Biochemist: The target is Tse2 ADP-ribosyltransferase toxin domain-containing protein, from Gammaproteobacteria: MREKTLYILAEDLYRMGNSSSSRLANVRRSDINTREIGETDFIVADNNGVSVFTKEGLDECPLTGWVWELKAGTILPAGLTIVKRGSKGHHMIVPAENMPLAKYISLLESVAMFCEKQYMKRA

The starting nanobody, numbered sequentially, is: EVQLVESGGGVVQPGGSLRLSCAASGFLVSESWMYWYRQAAGIERELIAYILDSGRIHYVDSVKGRFTISRDNSENTMYLQMNSLRAEDTGLYYCARVRIIDDLGAVLNKISIHWGQGTLVTVSS

Here is the predicted structure of the unmutated complex.
């Protein structure tokens, strides 16, 4: 395969983090399923991952914290995709296939480099 | 026929500067989503900057303040001015044109990327 299909953000997405970090690469083990293969933990591609929100979803979120923006036009690295999660405007950045957990985190770190701190959100 | 031709790569010492060019044909840079990527040995290509058809520009944190993307629409050419170069900036630099191939709804579009051949940047003391 000479060319891989990639995904681009069609609108701005938002991540709740703290004053110094979007925490986009902070993957909670309780949010994902893993499988150990040899000496390596793999994240299972079952549409679990890290949360992001549309502006609409963010405005309806009761959480407080620092808002970080991931701008429209950002291209996701190969191996990541986004799926809708139950509530309006709630999405997850997820692995497109099973991969080493460390690789998934590394891909999220590369996306986090495009996140920009915006403001402190109050409920 | 879509073509992207990068130039301006070379060998430079840390702290030095280079200006990369991406000459385009077969489409208008002014009406396109244009991107710079780089690839260091042994790792996957890394997105570093883009300029949208609107003129909106974005950089990855690691290059902010050191790299400047621009375009000259009359020459149908995109540029990357690279200042304060570091060893970790070594790699093959690609320009790219993004084409939307499937509108998947509110948050994602499926795309394909037209790549140039790349131009090598080596930062070594």
């Amino acid at each position: 395969m000479r060319e891989k299909t990639l995904y681009i953000l069609a609108e701005d997405l938002y991540r709740m983090g703290n004053s110094s970090s979007s925490r986009l690469a902070n993957v909670r083990r309780s949010d994902i399923n893993t499988r150990e293969i040899g000496e390596t933990d793999f994240i299972v591609a079952d549409n679990n991952g890290v949360s992001v929100f549309t502006k609409e979803g963010l405005d309806e979120c009761p959480l407080t914290g620092w808002v970080w923006e991931l701008k429209a036009g950002t291209i996701l690295p190969a191996g990541l995709t986004i799926v809708k999660r139950g509530s309006k405007g709630h999405h997850m950045i997820v692995p497109a296939e099973n991969m080493p957990l460390a690789k998934y985190i590394s891909l999220l770190e590369s996306v986090a480099m495009f996140c920009e701190k915006q403001y402190m959100k109050r409920a | 026929e879509v073509q992207l031709v990068e130039s301006g790569g070379g060998v430079v010492q840390p702290g030095g500067s280079l200006r990369l060019s991406c000459a385009a044909s077969g489409f208008l840079v002014s009406e396109s989503w244009m991107y710079w990527y780089r690839q260091a040995a042994g790792i996957e290509r890394e997105l570093i900057a883009y300029i949208l058809d609107s003129g909106r520009i974005h950089y990855v944190d690691s290059v902010k303040g050191r790299f400047t993307i621009s375009r000259d629409n009359s020459e149908n050419t995109m540029y990357l001015q690279m200042n304060s170069l570091r060893a970790e900036d070594t790699g093959l630099y690609y320009c790219a044109r993004v084409r939307i191939i499937d509108d998947l709804g509110a948050v994602l579009n499926k795309i394909s990327i037209h790549w140039g051949q790349g131009t090598l940047v080596t930062v070594s003391s």

Structural biologist: All structures and binding effects here are computed predictions, not measurements.

Biochemist: The first variant combines Y50R and I111R. Binder Y50, in CDR2, hydrogen-bonds to the target's A72 backbone and touches G73. Binder I111, in CDR3, pairs backbones with target L6 and nestles against L6, Y7, I8 and I75. True or false: these mutations boost affinity.

Structural biologist: False; predicted affinity drops sharply, and the binder can no longer be placed reliably. A charge among those hydrophobic side chains is probably costly, but either arginine could be responsible.

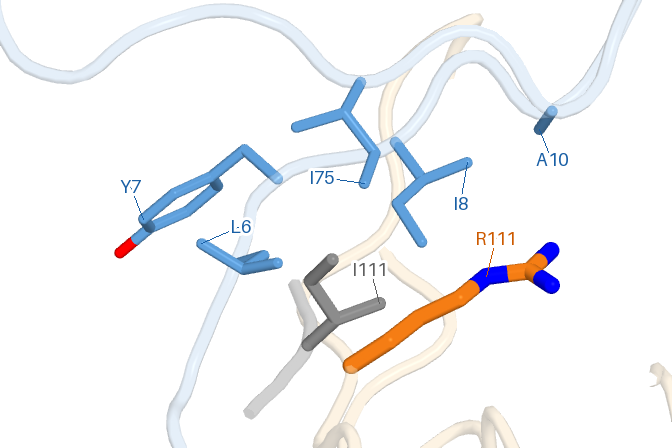
I111R, with the old side chain gray, the new one orange, and target L6, Y7, I8, A10 and I75 blue. Dashes in these pictures mark polar contacts in a single prediction; a bond that most other predictions lack is treated as absent in the text.

Biochemist: Should I111V, in that same hydrophobic patch, go into affinity maturation?

Structural biologist: Optional; predicted binding seems unaffected, so the starting design stays. Valine keeps the backbone bond and touches target L6 and I8, but not Y7 or I75. Binder V98 now reaches I75, which may compensate.

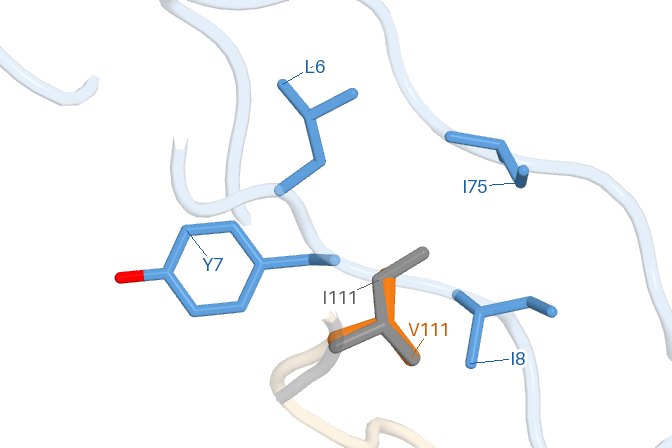
I111V beside target L6, Y7, I8 and I75.

Biochemist: In CDR2, H58 rests against target F114 and hydrogen-bonds to its backbone. Tag the H58N variant: better, worse or tie?

Structural biologist: Better, by a large predicted margin, and it becomes the incumbent. N58 trades F114 for target K71. Binder R56 also meets K71, and binder Y50 gains hydrogen bonds to target T74's backbone and side chain. The smaller residue may let CDR2 settle more closely.

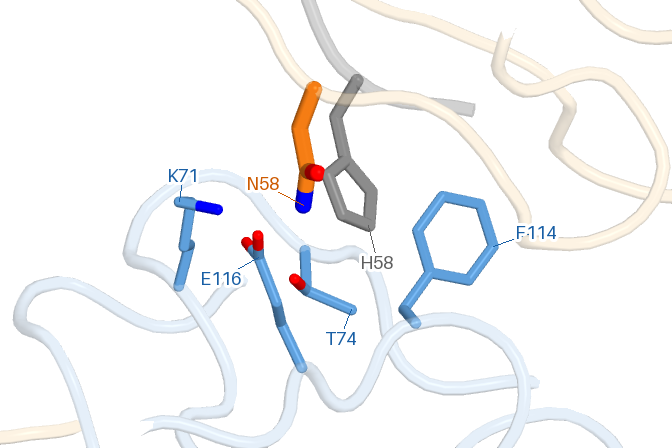
H58N with target K71, T74, F114 and E116.

Biochemist: CDR3's K110 lies against target T5 and Y7. Rate K110L: helps, hurts or neutral?

Structural biologist: It hurts predicted binding. Leucine keeps Y7 but loses T5, although binder W33 gains target G73. Lysine's long, unbranched chain may span the two residues better.

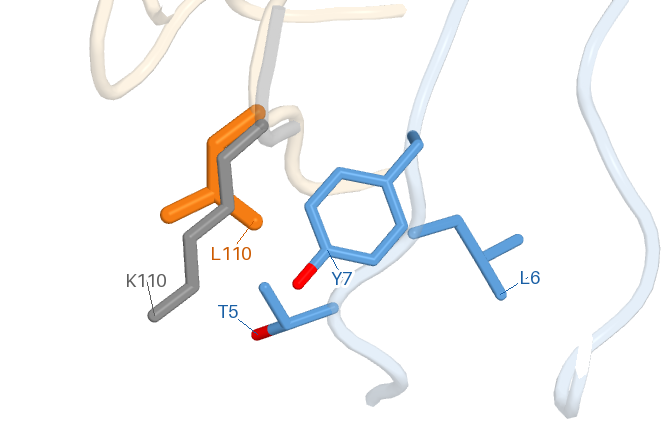
K110L beside target T5, L6 and Y7.

Biochemist: CDR1's Y35 hydrogen-bonds to the target's G73 backbone and touches G73 and I75. CDR3's L108 contacts target Y7, L9 and I82. What happens with Y35H plus L108I?

Structural biologist: Modelled binding gets weaker. H35 keeps the hydrogen bond and I75 but fits less closely against G73. I108 keeps its partners and adds target I8, and other contacts appear elsewhere. This doesn't readily explain the decline, and neither mutation can be singled out.

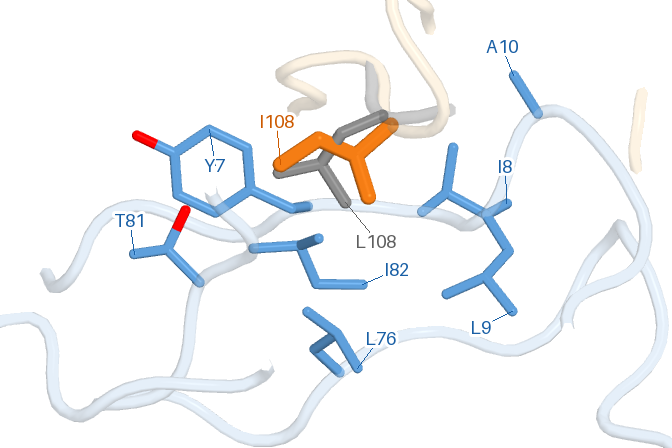
L108I among target residues including Y7, I8, L9 and I82.

Biochemist: Neither I57 in CDR2 nor D102 in CDR3 touches the target consistently. Can you tell me whether I57T with D102G damages the interface?

Structural biologist: No, binding is predicted to benefit, and both join H58N in the incumbent. T57 only grazes target K71, and G102 has no lasting partner. However, binder W33 gains target G73, and binder V98 gains target I8. The effect may be indirect, through loop shape or charge, and could come from either mutation.

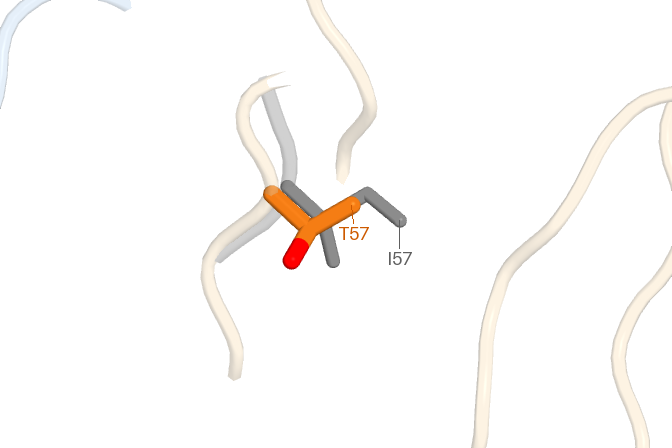
I57T, with no target residue close enough to be drawn.

Biochemist: CDR2's R56 forms salt bridges with target D12 and E69 and leans on K71. CDR3's V107 pairs backbones with target A10 and touches E11, L13 and H91. True or false: R56K with V107W boosts affinity.

Structural biologist: False; computed affinity falls steeply. K56 holds no stable contact, and binder Y50 and N58 both lose their links to target K71. W107 keeps the backbone bond but swaps target L13 for I82. Lysine may be unable to bridge two acids as arginine's broad guanidinium group does, though this variant mixes both effects.

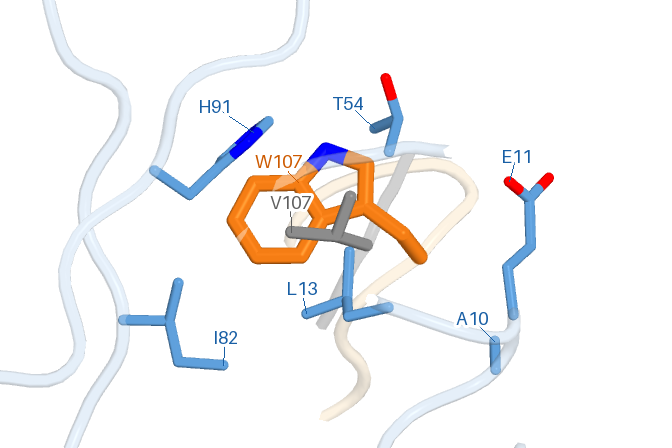
V107W with target A10, E11, L13, T54, I82 and H91.

Biochemist: Should V107W alone, replacing that valine beside target E11, L13 and H91, go into affinity maturation?

Structural biologist: No; it seems to undermine predicted binding. Tryptophan reaches target I82 and K84 and hydrogen-bonds to H91, yet again loses L13. A compact fit probably matters more here than extra contacts. The loss is smaller than with both mutations, suggesting that R56K does its own harm.

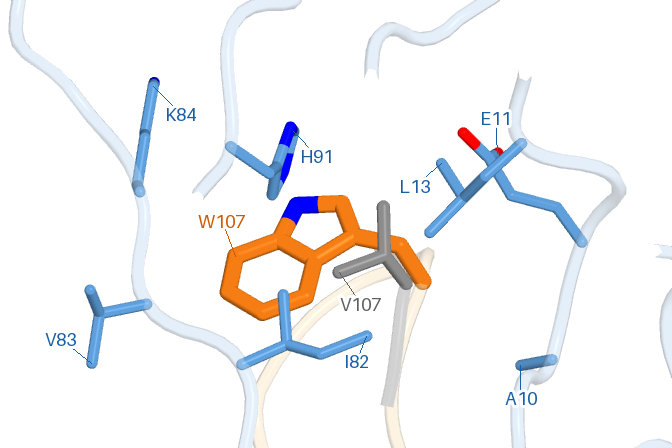
V107W among target residues including E11, L13, I82, K84 and H91.

Biochemist: CDR3's N109 pairs backbones with target I8, while its neighbour K110 touches target T5 and Y7. Is N109Q with K110V better, worse or a tie?

Structural biologist: Worse, in the prediction. Q109 keeps the backbone bond and adds target A10, while V110 loses T5. Binder R56 loses its salt bridge to target E69 and its packing against K71, whose like charge now lies close. Losing T5 echoes K110L, but either mutation could contribute.

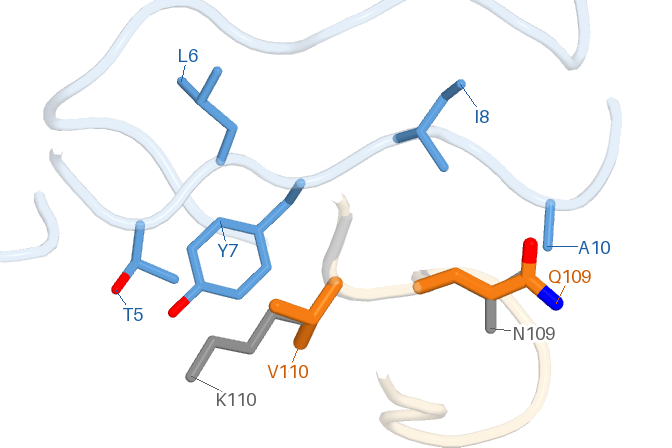
N109Q and K110V beside target T5, L6, Y7, I8 and A10.

Biochemist: Rate N109T alone, at that backbone link to target I8: helps, hurts or neutral?

Structural biologist: It is expected to hurt binding. The link survives and binder L108 gains target L76 and T81, but binder V98 and L104 let go of target I8 and Y7, respectively. Threonine branches close to the backbone, which may shift the loop.

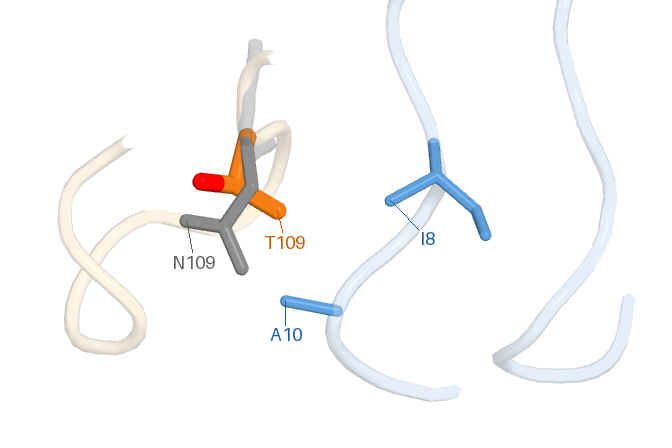
N109T near target I8 and A10.

Biochemist: And what happens to binding if that same partner of target I8 becomes serine, with N109S?

Structural biologist: Nothing really; predicted binding is roughly unchanged, and the incumbent keeps N109. The backbone bond persists, although binder R56 comes near the like charge of target K71. The asparagine amide appears dispensable when its replacement is small and unbranched.

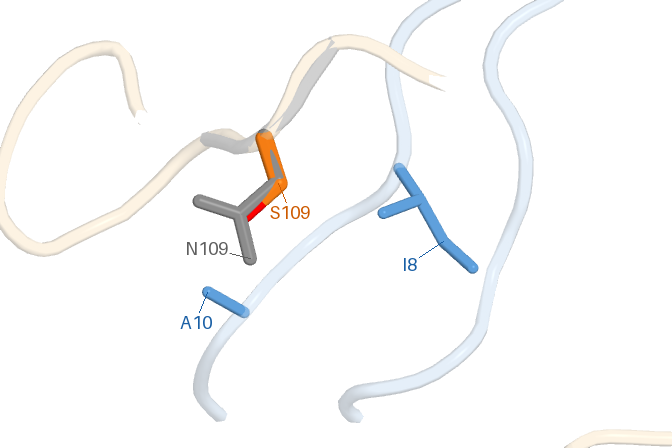
N109S near target I8 and A10.

Biochemist: CDR3's V98 sits against target I8. Can you tell me whether V98W damages the interface?

Structural biologist: Yes, modelled binding suffers badly. Tryptophan still touches I8, so the contacts offer no explanation. Its bulk may crowd the neighbouring loops.

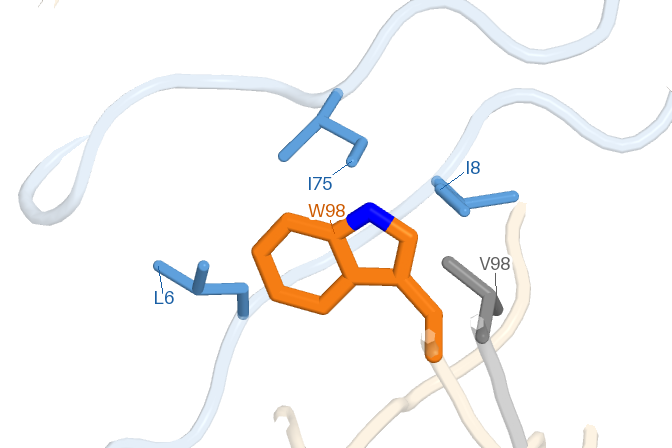
V98W with target L6, I8 and I75.

Biochemist: D103, also in CDR3, has no regular partner on the target. True or false: D103P boosts affinity.

Structural biologist: True, predicted affinity goes up, and D103P enters the incumbent. Proline finds no regular partner either. Binder L108 gains target T81, while binder L104 loses target Y7, so that contact seems expendable. Proline may favor a useful loop shape, or removing the negative charge may help.

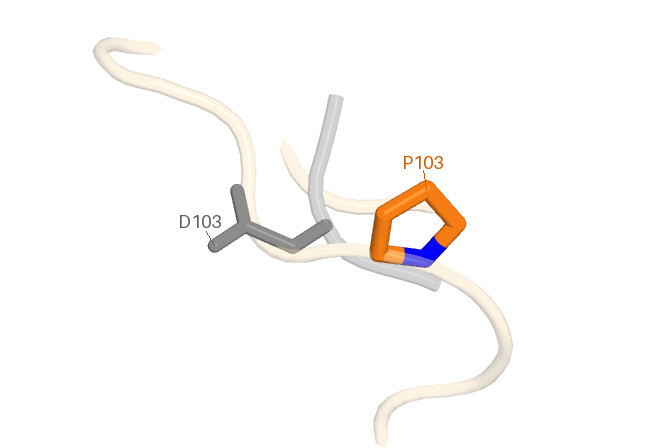
D103P, with no target residue close enough to be drawn.

Biochemist: Back at binder N109 and its backbone bond to target I8, should N109D go into affinity maturation?

Structural biologist: No; it seems to weaken computed binding, although the contacts are unchanged. Aspartate is nearly the same shape as asparagine, so charge is the likely cause, perhaps through the cost of shedding water or repulsion from target E11 and D12.

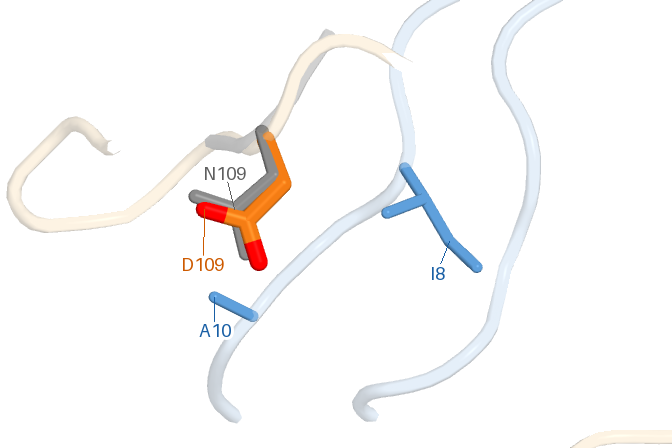
N109D near target I8 and A10.

Biochemist: CDR3's A106 just brushes target A10 and E11. How would you tag A106K: better, worse or tie?

Structural biologist: A predicted tie, so A106 stays. Lysine also only skims those residues and forms no salt bridge, while binder L104 regains target Y7. The new side chain probably remains mostly in solvent.

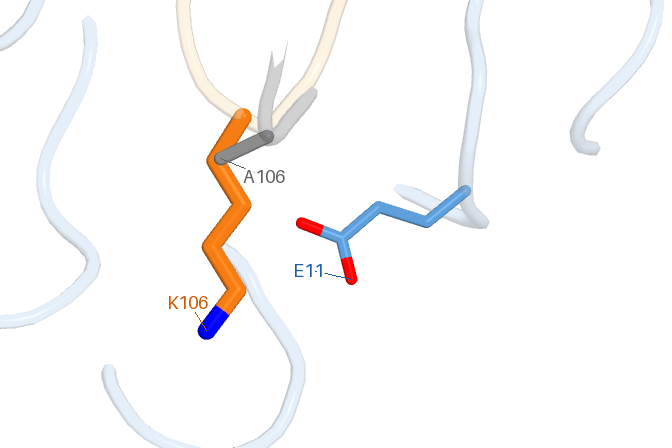
A106K near target E11.

Biochemist: Which design ranks highest overall?

Structural biologist: The one carrying I57T, H58N, D102G and D103P. It has a confidently modelled interface and is predicted to bind far better than the start: EVQLVESGGGVVQPGGSLRLSCAASGFLVSESWMYWYRQAAGIERELIAYILDSGRTNYVDSVKGRFTISRDNSENTMYLQMNSLRAEDTGLYYCARVRIIGPLGAVLNKISIHWGQGTLVTVSS

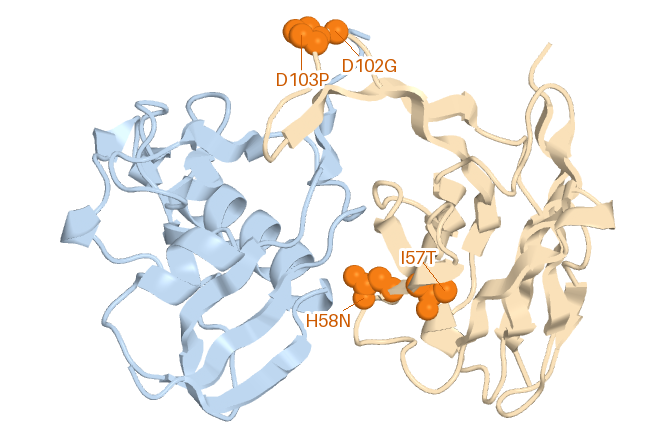
The whole final complex, with the target pale blue, the binder pale orange, and I57T, H58N, D102G and D103P as orange spheres.

Biochemist: So what does this target want from a binder?

Structural biologist: The predictions favor a CDR3 that runs alongside the target's L6 to A10 segment, with backbone hydrogen bonds from binder positions 107, 109 and 111. They favor moderately sized hydrophobic side chains around it: valine at 98 and 107, leucine retained at 108, and isoleucine or valine at 111. Position 109 suits neutral asparagine or serine, and 110 suits lysine, which reaches both target T5 and Y7.

Elsewhere, binder Y35 and Y50 hydrogen-bond to the target's K71 to T74 loop, and binder R56 bridges target D12 and E69. Asparagine at binder position 58, against target K71, gives the clearest predicted gain. Framework L47, V60 and D61 cover target M113 and F114, though no variant tests them. Positions with little direct contact also seem to matter, with proline favored at 103, and threonine at 57 together with glycine at 102.

The predictions disfavor tryptophan at 98 or 107, threonine or aspartate at 109, and leucine at 110, and they suggest keeping arginine at 56. They also argue against Y50R with I111R, Y35H with L108I, and N109Q with K110V, each judged only as a pair.